User: A lone phenylalanine sits on a strand at this site on 2,4-dihydroxyhept-2-ene-1,7-dioic acid aldolase from Rhodobacterales. What suits an antibody Fv here?

Target: MQPAFRDEGHFDTTQASRYLQQLSKHFAHKAEVRFDPAAAEIALPPGKIALTATDDVLRVVVTTDDPEKLDRMRGIVDSHLARFAFRDSFSTMVWATQTGGAAS

Starting Fv: VH: QVQLQQPGAELVKPGASVKLSCKASGYTFTSLAINWVKQRPGQGLEWIGNIFPLIGVTHYNEKFKNKATLTVDTSSSTAYMQLSSLTSDDSAVYYCANIFGSDVYWGQGTLVTVSA VL: DIVMTQAAPSVPVTPGESVSISCRSSKSFDDEDGFSNLYWFLQRPGQSPQLLIYRISNRASGVPDRFSGSGSGTAFTLRISRVEAEDVGVYYCLQALNIRRTFGAGTKLELK

The predicted pose of the binder on its target:
Amino acid sequence: MQPAFRDEGHFDTTQASRYLQQLSKHFAHKAEVRFDPAAAEIALPPGKIALTATDDVLRVVVTTDDPEKLDRMRGIVDSHLARFAFRDSFSTMVWATQTGGAAS
Amino acid sequence: QVQLQQPGAELVKPGASVKLSCKASGYTFTSLAINWVKQRPGQGLEWIGNIFPLIGVTHYNEKFKNKATLTVDTSSSTAYMQLSSLTSDDSAVYYCANIFGSDVYWGQGTLVTVSA
Amino acid sequence: DIVMTQAAPSVPVTPGESVSISCRSSKSFDDEDGFSNLYWFLQRPGQSPQLLIYRISNRASGVPDRFSGSGSGTAFTLRISRVEAEDVGVYYCLQALNIRRTFGAGTKLELK
């Protein structure tokens, strides 16, 4: 089993569980999805999205077996959340590896 | 076959701390949260909190946020709960469990006895 | 802070009868998509809890079909048809409506 390449992101919001569930329901008809109000796992062709919700933050880990797909995974998360979280002025997660570091 | 292995008993003194273990096998450890549940003798089940090993996020019942600390060691597939400043009210059986849709597995519980 | 209330602390029953165990929540479940997370567990004497029902009405693998769950909003029911001696124990509901979880206080099923 090859090590996964990953990035971690967060989005400060009091609606974390709501957005987690909206994202999960969106993908449930076309992908393998497991979720409850606190956690979700979405398996997509480019990779996997894992989410957790607290009272004040939505956290995400994207993983892939190809480091060149990390931008695609981040984009899937960001674009779909932008549709759900428009009123929170969401545009992008705060991604750990996009603060000037190379993707690991 | 999924198993969550817990030691059977811990005897501890008031004011001390104890670190309870829950060793998982038979599934990918990072794929399911570990929940911790307290049951005093003759009493019902009480949810303490959980930890999601992949991300390390914890959730606590407010009642236990200053009593319990949840951690994981993914290299050994083991979850831990540390209980601090023990009193007789902490004497109970403590379960670890996966509870996620149909993926529900319980440990056998650790009996913690707080005695002078 | 969702409170789960099981109003009956015990329910006596004669073997072969049917029984219903109630659980009520302080907050309404939103179950539009069938993903509302209410669980039922049985704890037999001296044992760990065992899953009976997940997501209100789905029976866990290996659970006899005489167990069924139902409900919506704030009121939920576990029904046991044709109760058997092995059904003795304490029944707990568990809510996972939000990121924190809450057990009901339990209902003990006793044979007469």

Reply: All structures and outcomes here are computed, so each verdict reflects a prediction, not a measured affinity. H: and L: mark heavy- and light-chain residues, numbered sequentially; unprefixed residues are the target's.

User: What about methionine in place of L:Leu97 and lysine in place of L:Arg100?

Reply: The pair is predicted to diminish binding. In the parent's CDR-L3, L:Leu97 grazes Pro37 and L:Arg100 forms a salt bridge with Asp55. The mutant cannot be placed reliably, leaving the cause unclear.

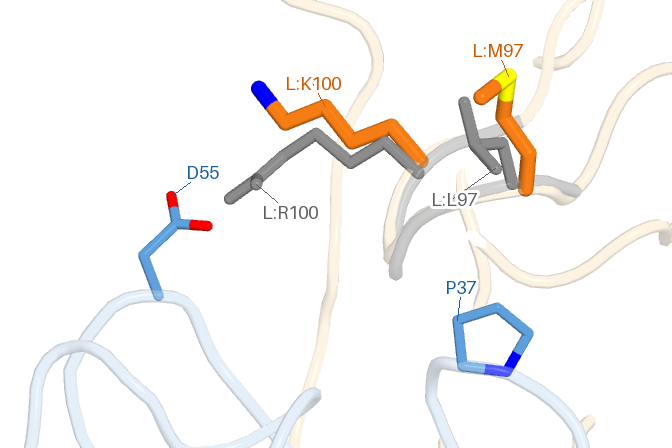
L:Met97 and L:Lys100 with Pro37 and Asp55; old side chains are gray, new ones orange and target residues blue. The close-ups each come from a single predicted structure, whose polar contacts are dashed; the text follows the consensus of the predictions, so the two can differ.

User: And serine in place of L:Asp33?

Reply: This is expected to help, and the design becomes the parent. The CDR-L1 residue stays against helical Lys25, trading a salt bridge for a hydrogen bond, so charge seems unnecessary here.

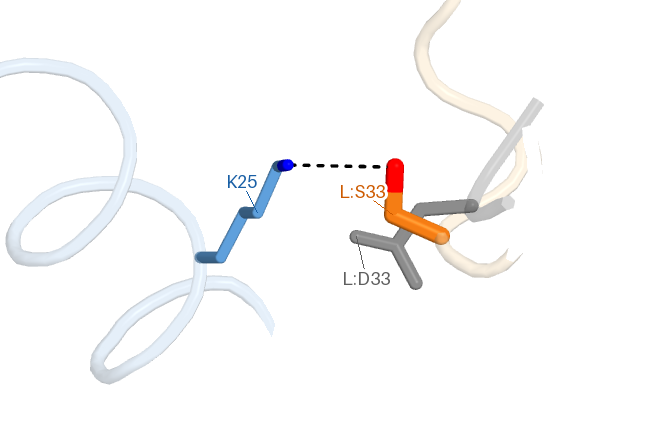
L:Ser33 with Lys25.

User: Glutamine in place of H:Leu32, with asparagine in place of H:His59?

Reply: That design comes out behind in the prediction. H:Gln32 skims Arg34 as leucine does, but H:Asn59 loses histidine's hydrogen bond to the Ala53 backbone, perhaps through shorter reach.

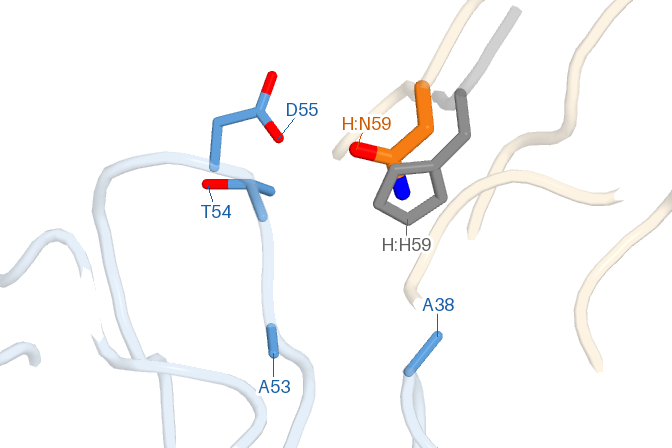
H:Asn59 with Ala53, Thr54 and Asp55.

User: Glutamate in place of L:Phe35 and lysine in place of L:Arg101?

Reply: They are predicted to be strongly deleterious. The parent's ring rests against Lys25 and Phe35, and its arginine pairs with Asp36. No dependable pose emerges, and either mutation could be responsible.

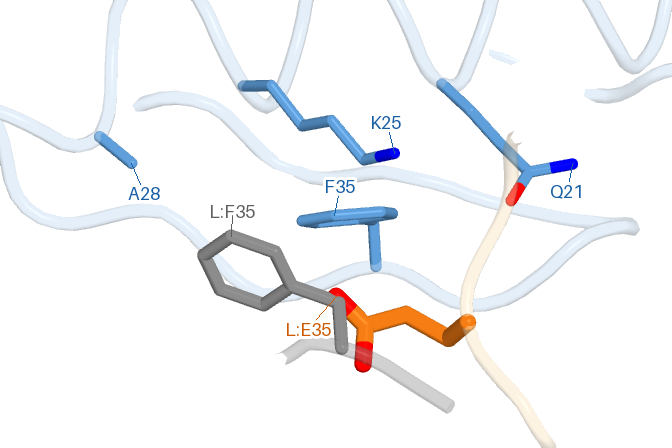
L:Glu35 with Lys25 and Phe35.

User: Asparagine in place of H:His59, now with arginine in place of L:Asn37?

Reply: This is expected to hurt badly. L:Arg37 turns marginal contact into a hydrogen bond to the Phe35 backbone and packing against Asp36, but the Ala53 bond disappears again. Burying arginine's charge may add a cost.

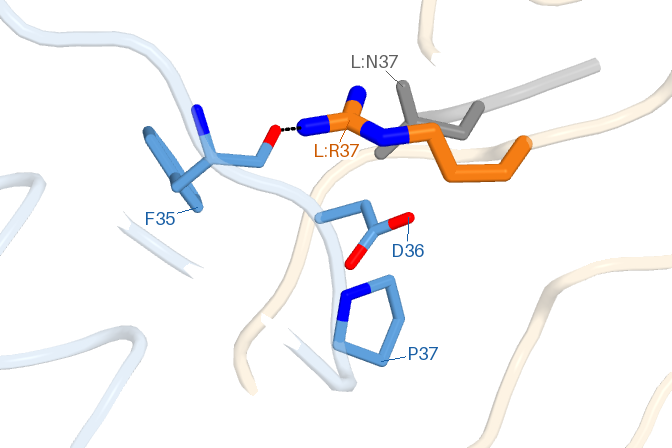
L:Arg37 with Phe35, Asp36 and Pro37.

User: Tyrosine in place of both H:Phe52 and L:Asn37?

Reply: These are predicted to boost binding, and both carry forward. L:Tyr37 hydrogen-bonds to the Phe35 backbone and covers Phe35, Asp36 and Pro37, which asparagine hardly reaches. H:Tyr52 keeps Ala39 and Thr52 but releases Ala38.

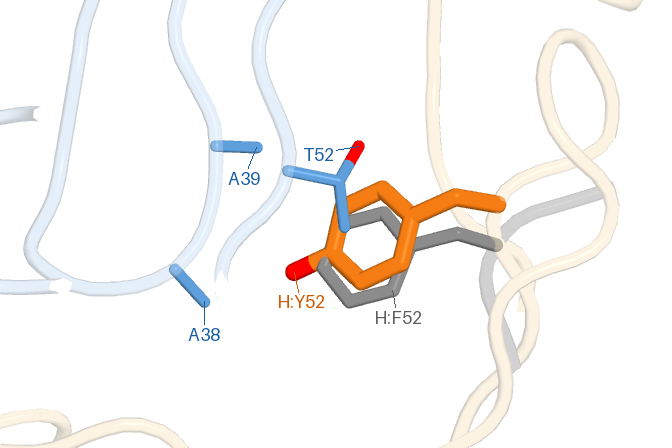
H:Tyr52 with Ala38, Ala39 and Thr52.

User: What does lysine in place of H:Leu32 do?

Reply: It is predicted to diminish binding sharply. This CDR-H1 leucine brushes Arg34, whereas lysine finds no lasting partner. Repulsion between the positive charges is a plausible reason.

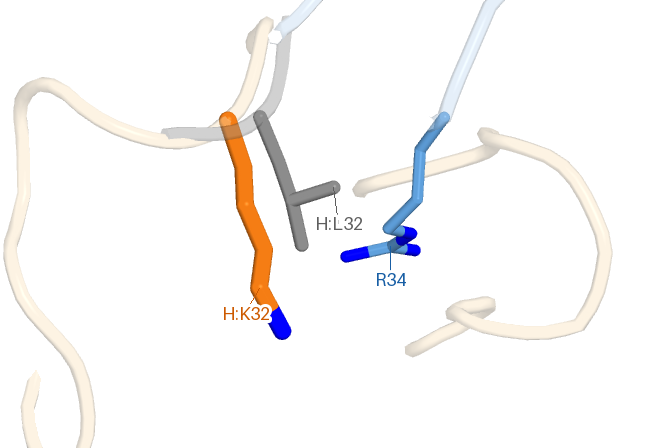
H:Lys32 with Arg34.

User: Lysine in place of L:Ala96, plus threonine in place of L:Ile99?

Reply: The prediction puts this far behind. The antibody shifts pose: L:Lys96 pairs with Glu32, where alanine had skimmed Pro37. Isoleucine's packing against Ala38, Ala53, Thr54 and Asp55 gives way to threonine's faint contact with His29.

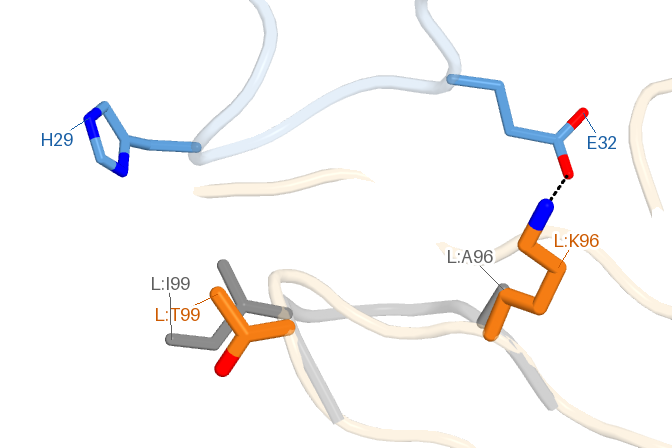
L:Lys96 and L:Thr99 with His29 and Glu32, the old binder laid onto the new pose.

User: Proline in place of H:Phe100 and aspartate in place of L:Asn98?

Reply: Together they are expected to hurt greatly. The CDR-H3 phenylalanine spans Arg34, Phe35 and Asp36, while L:Asn98 only grazes Pro37. Losing the ring may matter more, but the mutant's placement is uncertain.

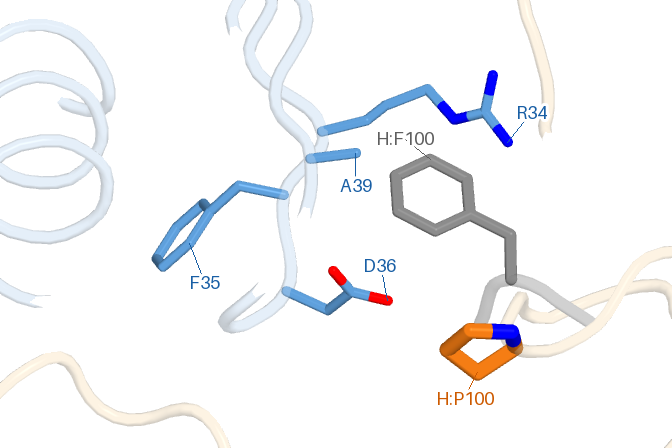
H:Pro100 laid onto the parent's pose, with Arg34, Phe35 and Asp36.

User: Lysine in place of L:Asn98, with threonine in place of L:Ile99?

Reply: This comes out far behind in the prediction. L:Lys98 remains peripheral, near Pro37 and Ala38, while L:Thr99 keeps most of isoleucine's packing and hydrogen-bonds to Asp55. The contacts don't explain the drop.

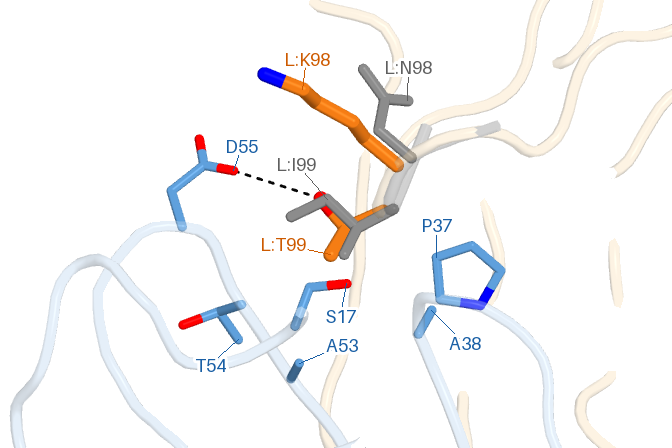
L:Lys98 and L:Thr99 with Pro37, Ala38 and Asp55.

User: Proline in place of H:His59 and glycine in place of H:Asp103?

Reply: A strongly deleterious effect is predicted. The Ala53 backbone bond and the salt bridge to Arg34 both vanish, as neither replacement has a polar side chain. New contacts elsewhere apparently cannot compensate.

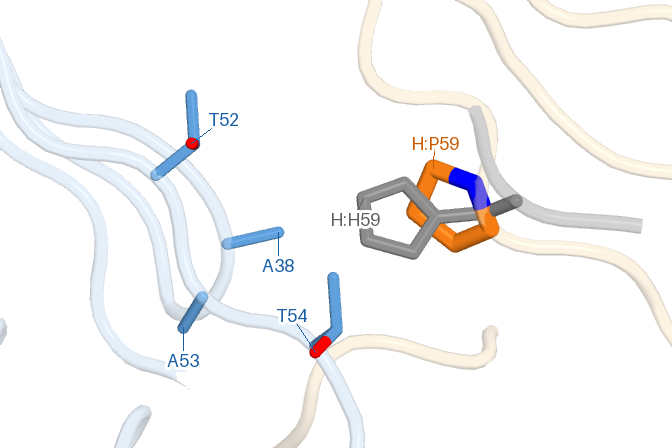
H:Pro59 with Thr52, Ala53 and Thr54.

User: What about phenylalanine back in place of H:Tyr52?

Reply: The reversal is predicted to be neutral, so tyrosine stays. Either ring lies against Ala39 and Thr52, with phenylalanine adding Ala38. This points to L:Tyr37 as the source of the earlier gain.

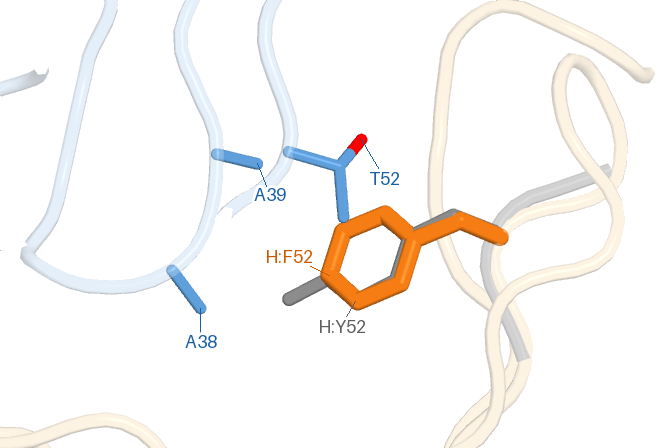
H:Phe52 with Ala38, Ala39 and Thr52.

User: Glutamine in place of H:Ile55 and leucine in place of L:Ile99?

Reply: This design comes out ahead in the prediction and becomes the parent. H:Gln55 retains Arg59 and Val61; L:Leu99 retains Ala38, Ala53, Thr54 and Asp55. With partners unchanged, the contacts offer no explanation.

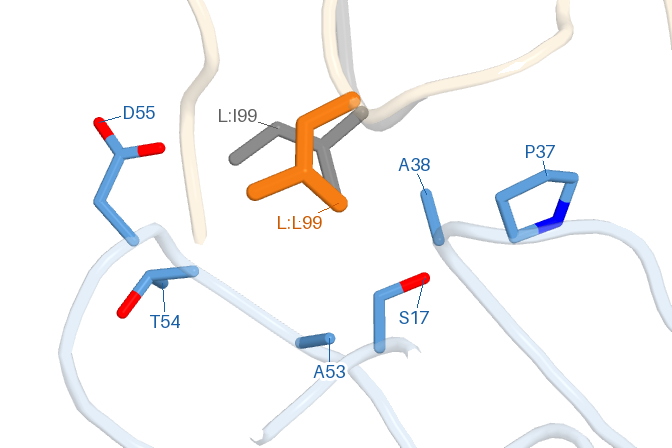
L:Leu99 with Ala38, Ala53, Thr54 and Asp55.

User: Alanine in place of L:Gly34, with glutamine in place of L:Leu97?

Reply: The combination is predicted to be beneficial and is kept. Like their predecessors, L:Ala34 has no stable target contact and L:Gln97 just brushes Pro37. The effect may be indirect: H:Gln55 exchanges Val61 for Thr52 and a hydrogen bond to the Ala50 backbone, while H:Val57 gains Thr54.

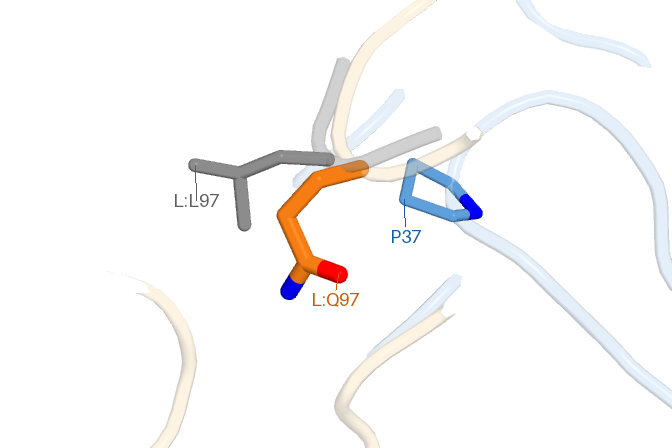
L:Gln97 with Pro37.

User: How does aspartate in place of H:Phe100 fare?

Reply: It is expected to hurt. Aspartate gains a salt bridge with Arg34 but gives up a backbone hydrogen bond there and the ring's packing from Arg34 to Asp36. Covering this strand seems worth more than another charge pair.

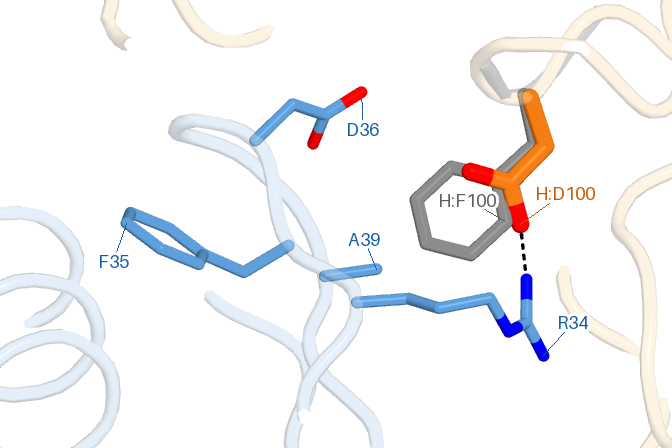
H:Asp100 with Arg34, Phe35 and Asp36.

User: Threonine in place of H:Ser31 and phenylalanine in place of L:Leu99?

Reply: Predicted binding diminishes greatly. H:Thr31 remains marginal at Glu41 and now grazes Arg34. L:Phe99 adds Ser17 to leucine's partners, but the L:Arg100 salt bridge to Asp55 and the H:Phe100 backbone bond to Arg34 are lost.

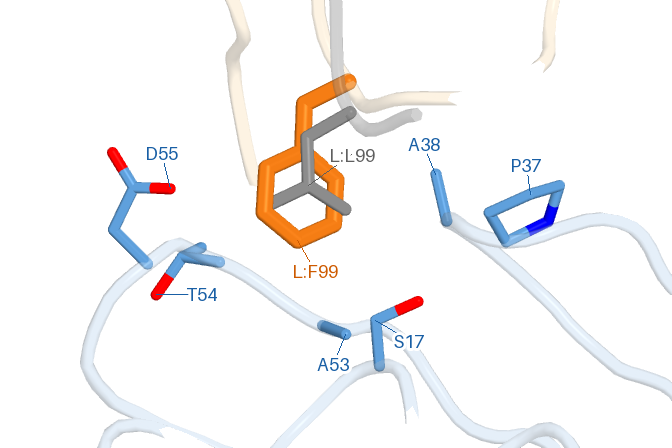
L:Phe99 with Ser17, Ala38 and Asp55.

User: Threonine in place of H:Val57, again with phenylalanine in place of L:Leu99?

Reply: This falls behind in the prediction. H:Thr57 hydrogen-bonds to Thr52 but drops valine's contacts with Thr54 and Arg59. L:Phe99 again reaches Ser17 while H:Phe100 loses its Arg34 bond, suggesting the bulkier ring nudges the interface.

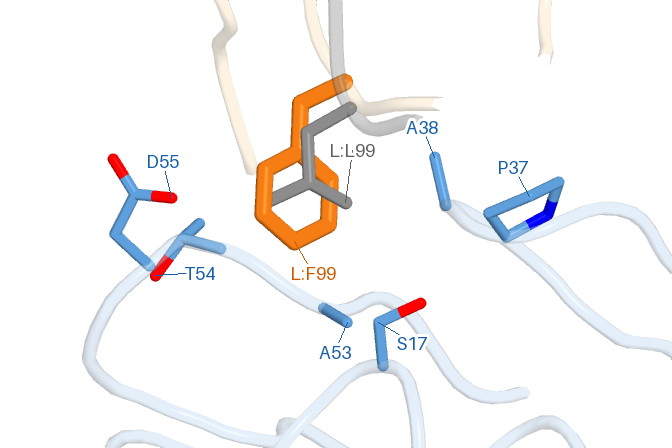
L:Phe99 with Ser17, Ala53 and Thr54.

User: Methionine in place of L:Gln97 and valine in place of L:Leu99?

Reply: These mutations are predicted to be deleterious together. L:Met97 still only skims Pro37, and the shorter L:Val99 misses Asp55. The recent CDR-H2 gains at Ala50, Thr52 and Thr54 also disappear.

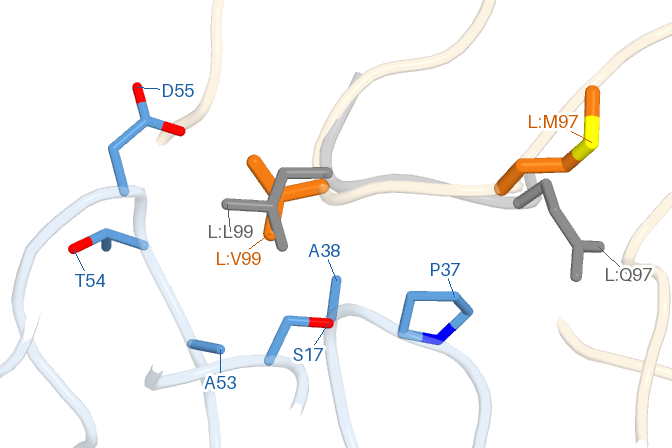
L:Met97 and L:Val99 with Pro37, Ala38 and Asp55.

User: Which design leads overall?

Reply: The one carrying H:Tyr52, H:Gln55, L:Ser33, L:Ala34, L:Tyr37, L:Gln97 and L:Leu99. It comes out far ahead of the start in the prediction, with a confidently modelled interface.

Its sequence: VH: QVQLQQPGAELVKPGASVKLSCKASGYTFTSLAINWVKQRPGQGLEWIGNIYPLQGVTHYNEKFKNKATLTVDTSSSTAYMQLSSLTSDDSAVYYCANIFGSDVYWGQGTLVTVSA VL: DIVMTQAAPSVPVTPGESVSISCRSSKSFDDESAFSYLYWFLQRPGQSPQLLIYRISNRASGVPDRFSGSGSGTAFTLRISRVEAEDVGVYYCLQAQNLRRTFGAGTKLELK

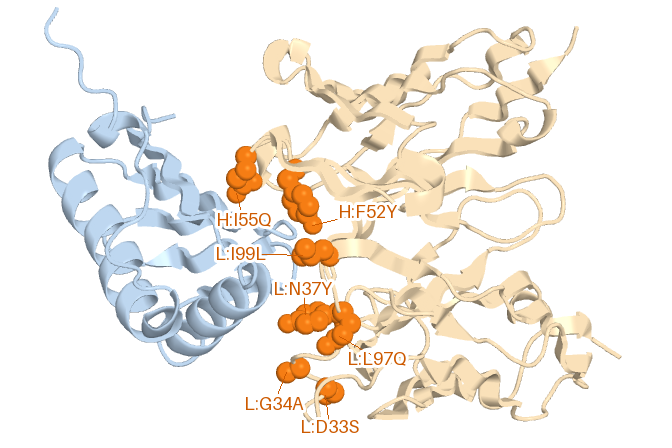
The final complex, target pale blue and binder pale orange, with mutated side chains as orange spheres.

User: What does this target want from a binder?

Reply: The predictions favor aromatic rings around Phe35, supplied by H:Phe100, L:Phe35 and L:Tyr37, the last also bonding to its backbone. Complementary charges surround them: H:Asp103 for Arg34, L:Arg101 for Asp36, L:Arg100 for Asp55 and L:Asp30 for Lys25, with neutral L:Ser33 preferred over aspartate.

Along the stretch from Ala50 to Asp55, they favor backbone hydrogen bonds from H:Gln55 and H:His59, medium aliphatic side chains at H:Val57 and L:Leu99, and either tested ring at H:Tyr52.

They disfavor lysine in place of H:Leu32 and removing the H:Phe100 ring. Less certainly, since the evidence comes from paired mutations, they also disfavor replacing H:His59 or putting a smaller or aromatic residue in place of L:Leu99.